The starting design is a nanobody of 116 residues, modelled against a largely helical patch of the protein Lin0147.

Target sequence: MSQKLYNMKFAAVYLALIAKVERKGGKAESVHQVTSWLTGYEVSDVLACLDRDVTYGDFFRQAPYYVPERIAITGKICGVRIEEIDDPLMQEIRRLDKLVDWLAKGKTSQQVLEKYEKHK

Starting nanobody: QLQLVESGGGLVQAGGSLRLSCTASGSVTGMGWFRQGPGKEREFVAFIRVSTGSTYYVDSVKGRFTISRDNAKNTLYLQMNSLKSEDTAVYYCAAAGPVGDPTIYWGKGTRVTVSS

Backbone model:
Amino acid sequence: MSQKLYNMKFAAVYLALIAKVERKGGKAESVHQVTSWLTGYEVSDVLACLDRDVTYGDFFRQAPYYVPERIAITGKICGVRIEEIDDPLMQEIRRLDKLVDWLAKGKTSQQVLEKYEKHK
Amino acid sequence: QLQLVESGGGLVQAGGSLRLSCTASGSVTGMGWFRQGPGKEREFVAFIRVSTGSTYYVDSVKGRFTISRDNAKNTLYLQMNSLKSEDTAVYYCAAAGPVGDPTIYWGKGTRVTVSS
Repeated sequence: MSQKLYNMKFAAVYLALIAKVERKGGKAESVHQVTSWLTGYEVSDVLACLDRDVTYGDFFRQAPYYVPERIAITGKICGVRIEEIDDPLMQEIRRLDKLVDWLAKGKTSQQVLEKYEKHK
Repeated sequence: QLQLVESGGGLVQAGGSLRLSCTASGSVTGMGWFRQGPGKEREFVAFIRVSTGSTYYVDSVKGRFTISRDNAKNTLYLQMNSLKSEDTAVYYCAAAGPVGDPTIYWGKGTRVTVSS
């Protein structure tokens, strides 16, 4: 149950996600936008967490509102299928990893979010 | 604590239709269907957002399956038309809980068999 990742500093893990996207030509702002969309944090609140001694686990535990469209964020990431993850906290962490993976593959934040927010 | 109860599974001939239902025991913000075929991994099928009715489908079912919801009955539907043998699976209902609840809830599943 105890996960080394949950106890890492938010800034350390999150800046690595940004670096992955930027290395592929993407924008840090796109990472902030998908994080805000998934978790309900405003972008300003996400950025404020970089300056605080917040753990990665507590960032996700304290998220104001997980968007229901996240059910559709599925498939393999980090060697596991997201929809088969039992731990709800790890499942949300891997959902963010999947969104970041789309950004690293060249999608804009708008393209990623439009994939999951279709209308009738 | 939130419970999801599926129904409507059965045996159907290829080309036929079937309608699945899933009733939620409490408040949900989104609902969806997954399926798991024999010897396969569970896969996403369709999702609906409760507040807006916005939908999303995996490509393999677009045009054949329709997800919908009766808000008064707190019941999710999947209308499956033009069924194929590869649609044979146990179909699971999934739901996102209310605001503040990060849990995704699952039903026990309903079996759909498409005979050729």

Numbering runs sequentially along each chain, without an antibody scheme, and residues belong to the nanobody unless marked as the target's. F34, F44, F47, Y56, A96 and I104 gather around the target stretch from P68 to T74, while V99 and P102 meet target Y65 and Y66. E41 forms a salt bridge with target R81, and R49 forms one with target E69.

All structures and binding effects here are computed predictions, not measurements. Each round makes replacements in the best design so far, called the template, and is compared with it.

Q: F47 rests against target P68, E69 and I71, while T52 has no consistent partner. What does F47V+T52D do?

A: It is predicted to impair binding severely, and no reliable pose emerges. Valine may cover too little of the surface under the ring, though the two replacements cannot be separated here.

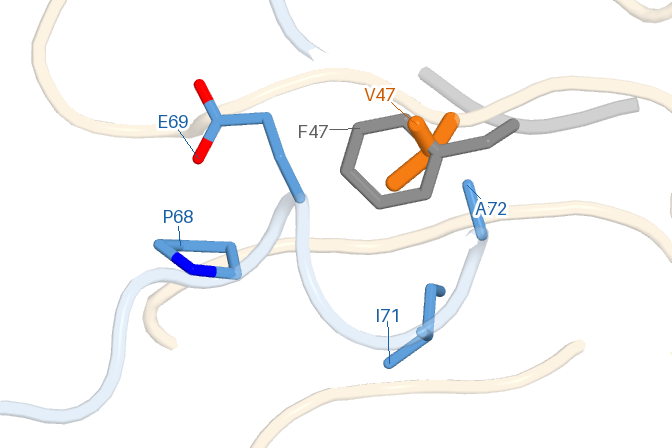
F47V beside target P68, E69, I71 and A72, with the old side chain gray, the new one orange and target residues blue. These views use one predicted model apiece and draw its polar contacts as dashes; the text counts only contacts that most of the models share.

Q: A96 sits against target P68 and I71. How does A96Y fare?

A: Predicted binding is greatly impaired, and the nanobody cannot be placed with confidence. A space that suits a methyl group probably cannot take a phenol ring.

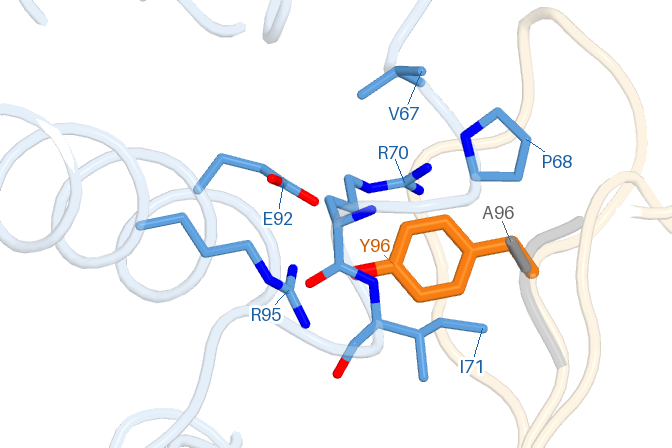
A96Y laid onto the template's pose, near target P68, R70 and I71.

Q: Y56 contacts target A72 and K115. P102 lies on target Y66 and makes a backbone hydrogen bond to target R70. What follows from Y56F+P102I?

A: The pair is predicted to improve binding greatly, and both replacements enter the template. F56 touches target A72 and Y116, while I102 keeps proline's contacts and adds target P88, L89 and E92. F34 loses target E83. Broader nonpolar packing is a plausible cause, but neither replacement can be credited alone.

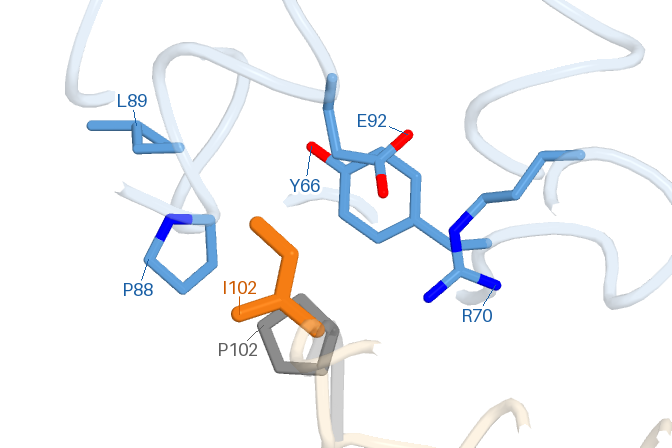
P102I among target Y66, R70, P88, L89 and E92.

Q: F47 covers target P68, E69 and I71, and D101 grazes target R70. What about F47E+D101G?

A: This variant is predicted to impair binding heavily. It has no dependable pose. Glutamate would put a negative charge beside target E69 and on nonpolar surface, while glycine may loosen the binder's loop; either could contribute.

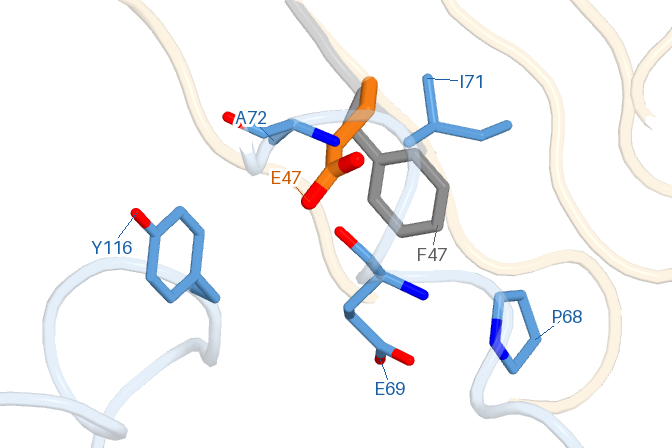
F47E laid onto the template's pose, near target P68, E69 and I71.

Q: I104 leans on target I71. What is the effect of I104D?

A: Binding is predicted to be sharply impaired, with no convincing placement on the target. Burying a carboxylate against isoleucine probably costs it water without supplying a polar partner.

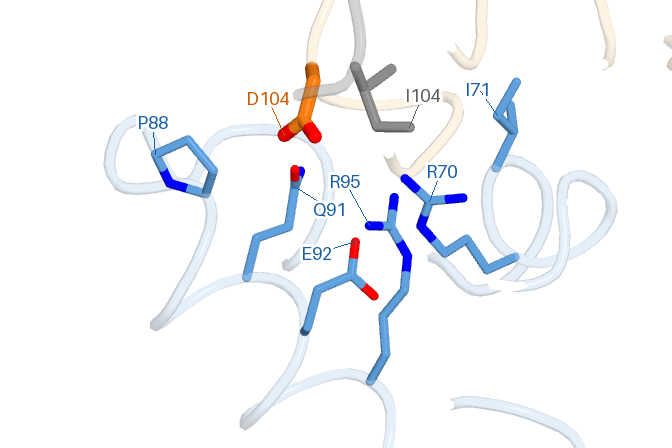
I104D laid onto the template's pose, near target R70, I71, P88 and E92.

Q: F47 spans target P68, E69 and I71, and F56 meets target A72 and Y116. How does F47V+F56Y compare?

A: It is predicted to impair binding. V47 retains only target I71, Y56 trades target Y116 for K115, and T29 loses target P68. Thinner packing around that proline is a likely contributor, although both positions changed.

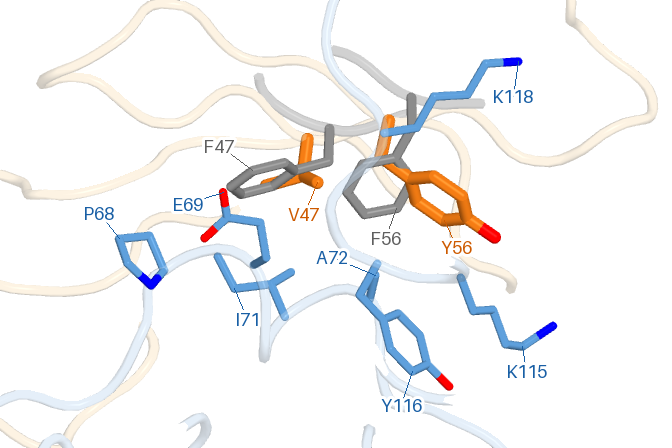
F47V+F56Y with target P68, E69, I71, A72, K115 and Y116.

Q: A95 only brushes target I71. What happens with A95I?

A: A large impairment of binding is predicted. I95 still hardly reaches target I71, A94 now contacts that residue, and F56 loses target Y116. The branched side chain may disturb the nanobody's own packing.

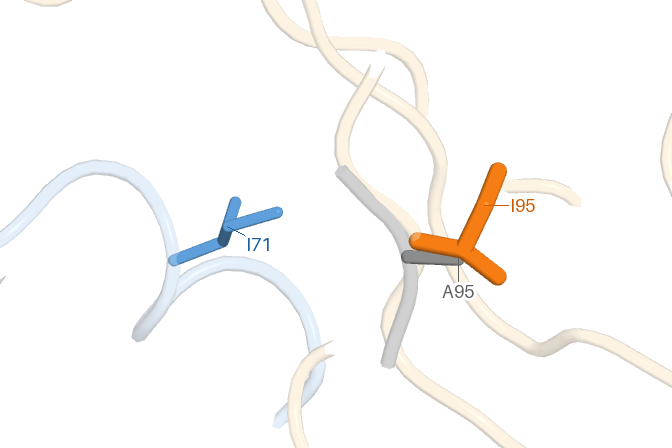
A95I beside target I71.

Q: A95 skims target I71, and I104 rests on it. What does A95M+I104L do?

A: Together they are predicted to impair binding strongly. L104 keeps target I71, but M95 finds no steady partner. I102 loses target E92, while F56 gains target H119. Bulk at position 95 is again a suspect, though leucine may share responsibility.

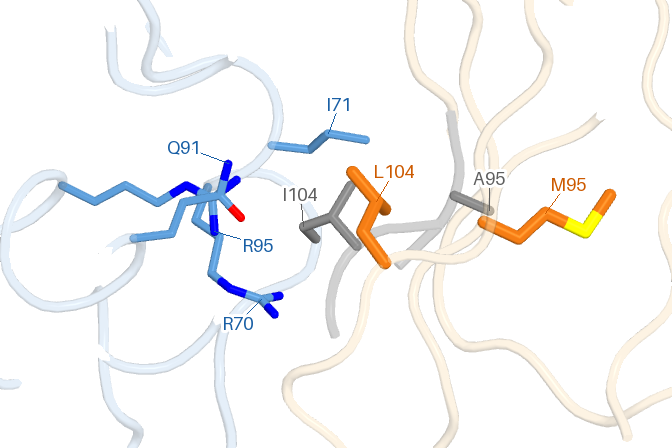
A95M+I104L near target R70, I71, Q91 and R95.

Q: T55 makes only glancing contact with target K118. How does T55A turn out?

A: It is predicted to improve binding and is carried forward. A55 merely grazes target H119, so direct contacts do not explain the gain.

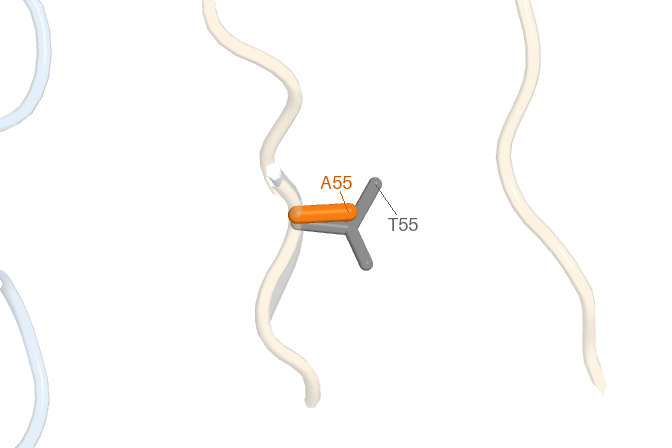
T55A, with no target residue close enough to be drawn.

Q: R49 lies along target P68 and E69, forms a salt bridge with the latter and hydrogen-bonds to target Y65. What comes of R49I?

A: The replacement is predicted to impair binding severely, leaving no trustworthy pose. Isoleucine can supply neither the charge pairing nor a side-chain hydrogen bond, which probably accounts for the loss.

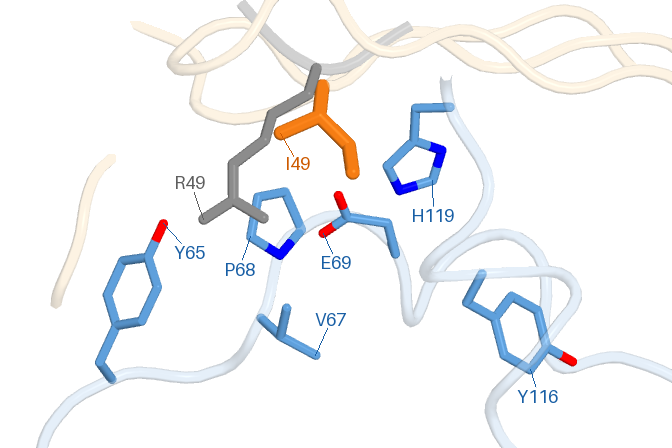
R49I laid onto the template's pose, near target Y65, P68 and E69.

Q: G32 scarcely reaches target I71. What does G32L bring?

A: Predicted binding is heavily impaired, and the pose becomes uncertain. Glycine may be needed here for the room it leaves or the backbone shape it permits.

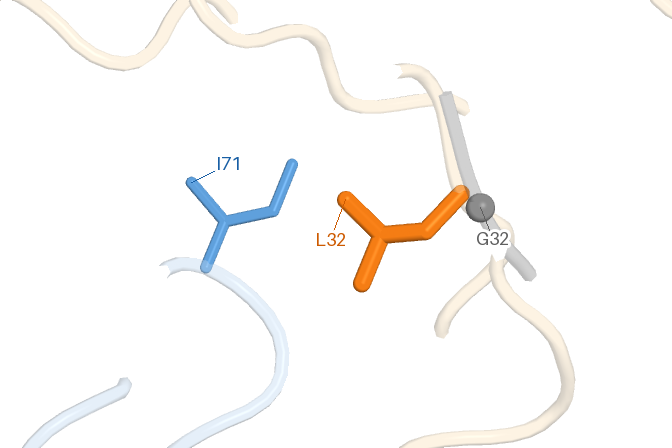
G32L beside target I71.

Q: Starting again from G32 and its faint contact with target I71, how does G32M fare?

A: It too is predicted to impair binding greatly. M32 does settle against target I71 and A72, so added contact need not mean a better design. As with leucine, the bulk may strain the surrounding fit.

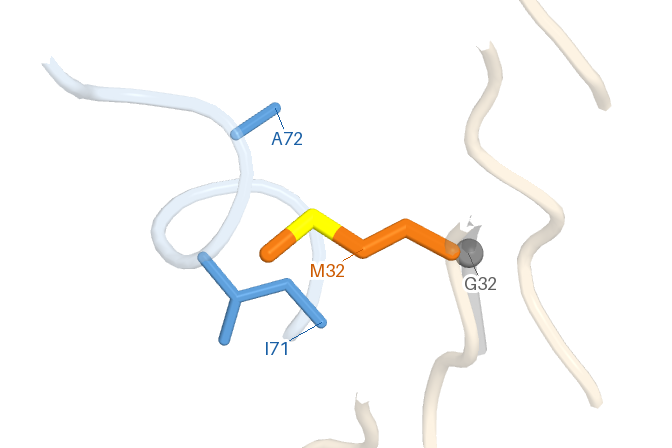
G32M beside target I71 and A72.

Q: In the current template, F56 touches target E69, A72 and Y116. What is the effect of F56K?

A: Binding is predicted to stay about the same, and the template keeps F56. K56 lies along target K115 and Y116 and hydrogen-bonds to the backbone of the former. F34 and A96 gain target I71, and I104 gains target R70. These contacts may offset the missing ring.

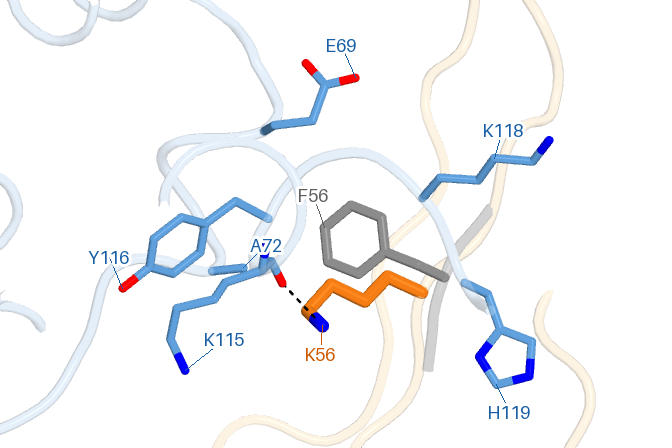
F56K near target E69, A72, K115 and Y116.

Q: The ring of F47 lies over target P68, E69 and I71. What happens with F47Y?

A: The added hydroxyl is predicted to impair binding sharply. Y47 keeps the same partners and adds hydrogen bonds to the backbone of target P68 and E69, so the contacts do not explain the drop. Stripping water from the hydroxyl may cost more than those bonds return.

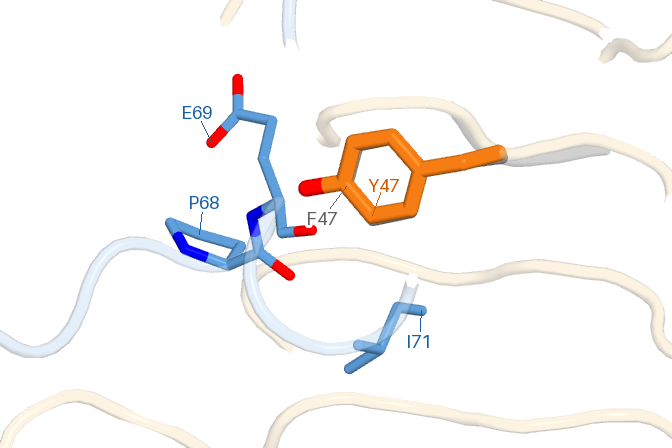
F47Y against target P68, E69 and I71.

Q: With F47 still on target P68, E69 and I71, what does F47V do alone?

A: It is predicted to impair binding, though less than tyrosine does. V47 holds target E69 and I71, but neither it nor T29 reaches target P68. F56 gives up target E69 and A72 and picks up target E117. Valine seems suitably nonpolar but too short.

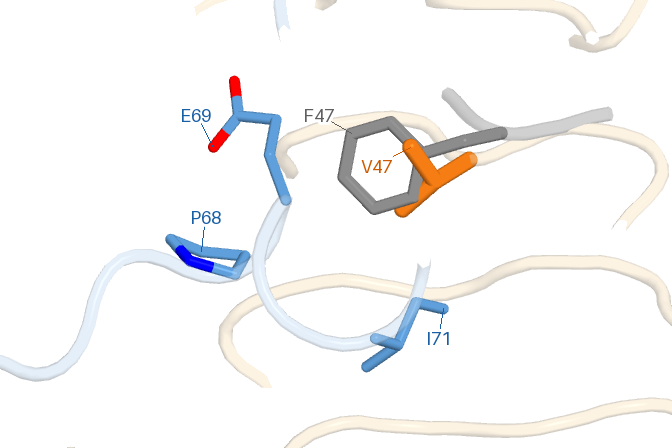
F47V against target P68, E69 and I71.

Q: G30 lightly brushes target P68. What follows from G30L?

A: A major impairment of binding is predicted. The nanobody adopts a different pose, in which L30 grazes target A11, L15 and L50. Leucine may not fit the original arrangement, or it may reshape the binder's loop.

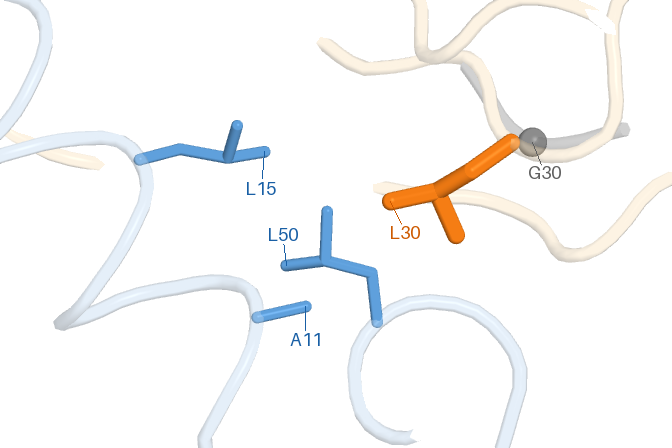
G30L near target A11, L15 and L50, with the template laid onto the variant's pose.

Q: I104 sits against target I71. How does I104P compare?

A: Proline is predicted to improve binding and joins the template. P104 contacts target P88 instead, while R49 loses target P68 and I102 loses its backbone hydrogen bond to target R70. Proline may hold the loop in a favorable shape while keeping this position nonpolar.

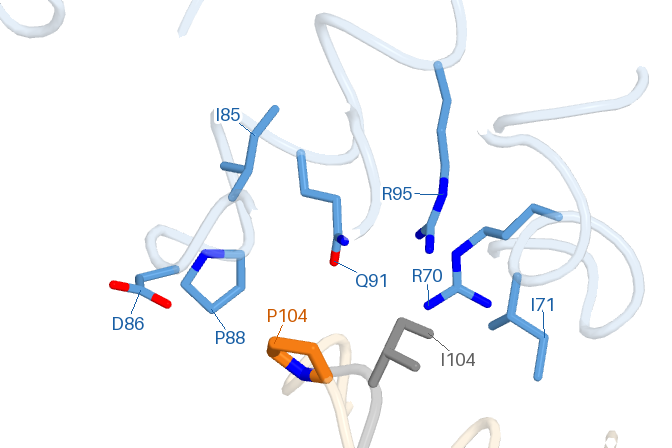
I104P near target R70, I71, I85 and P88.

Q: T29 touches target P68, and I102 nestles among target Y66, P88, L89 and E92. What does T29W+I102M do?

A: The combination is predicted to impair binding severely, and no reliable pose is found. Tryptophan may crowd target P68, or flexible methionine may fit less snugly than isoleucine; their effects cannot be separated.

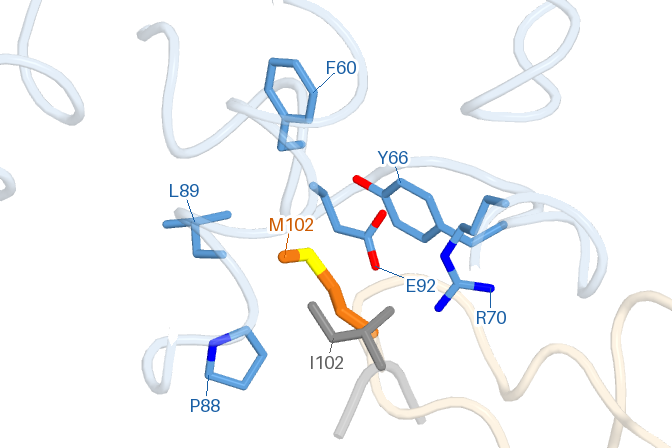
I102M among target Y66, R70, P88, L89 and E92.

The best design overall carries T55A+Y56F+P102I+I104P. It is predicted to bind far better than the start, and its interface is modelled with confidence.

Final nanobody: QLQLVESGGGLVQAGGSLRLSCTASGSVTGMGWFRQGPGKEREFVAFIRVSTGSAFYVDSVKGRFTISRDNAKNTLYLQMNSLKSEDTAVYYCAAAGPVGDITPYWGKGTRVTVSS

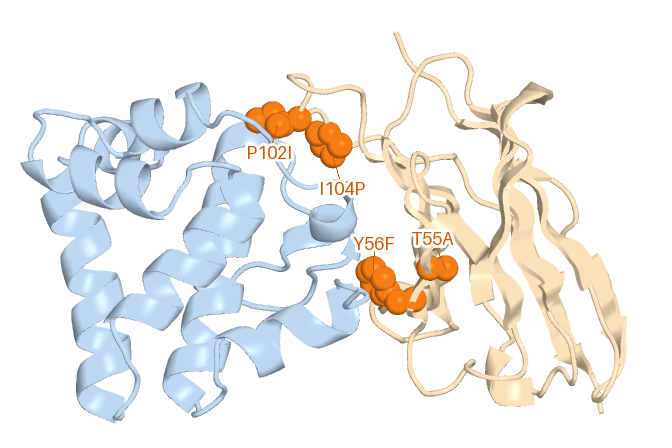
The whole final complex, with the target pale blue, the binder pale orange and side chains that differ from the start as orange spheres.

The predictions favor a binder that covers target P68, E69 and I71 with phenylalanine at position 47, where valine and tyrosine both do worse. Beside it they favor R49, which pairs with target E69 and hydrogen-bonds to target Y65. A second, mostly nonpolar patch around target Y66, P88 and L89 is met by I102 and P104, although the gain with I102 is seen only together with F56. Position 56 accepts phenylalanine or lysine, both reaching target Y116, and alanine is preferred to threonine at 55. The salt bridge from E41 to target R81 persists, but its importance is untested.

The predictions also favor keeping G30, G32, A95 and A96 small. The things to avoid are bulk at those positions, polar groups at 47, a negative charge at 104 and loss of the arginine at 49.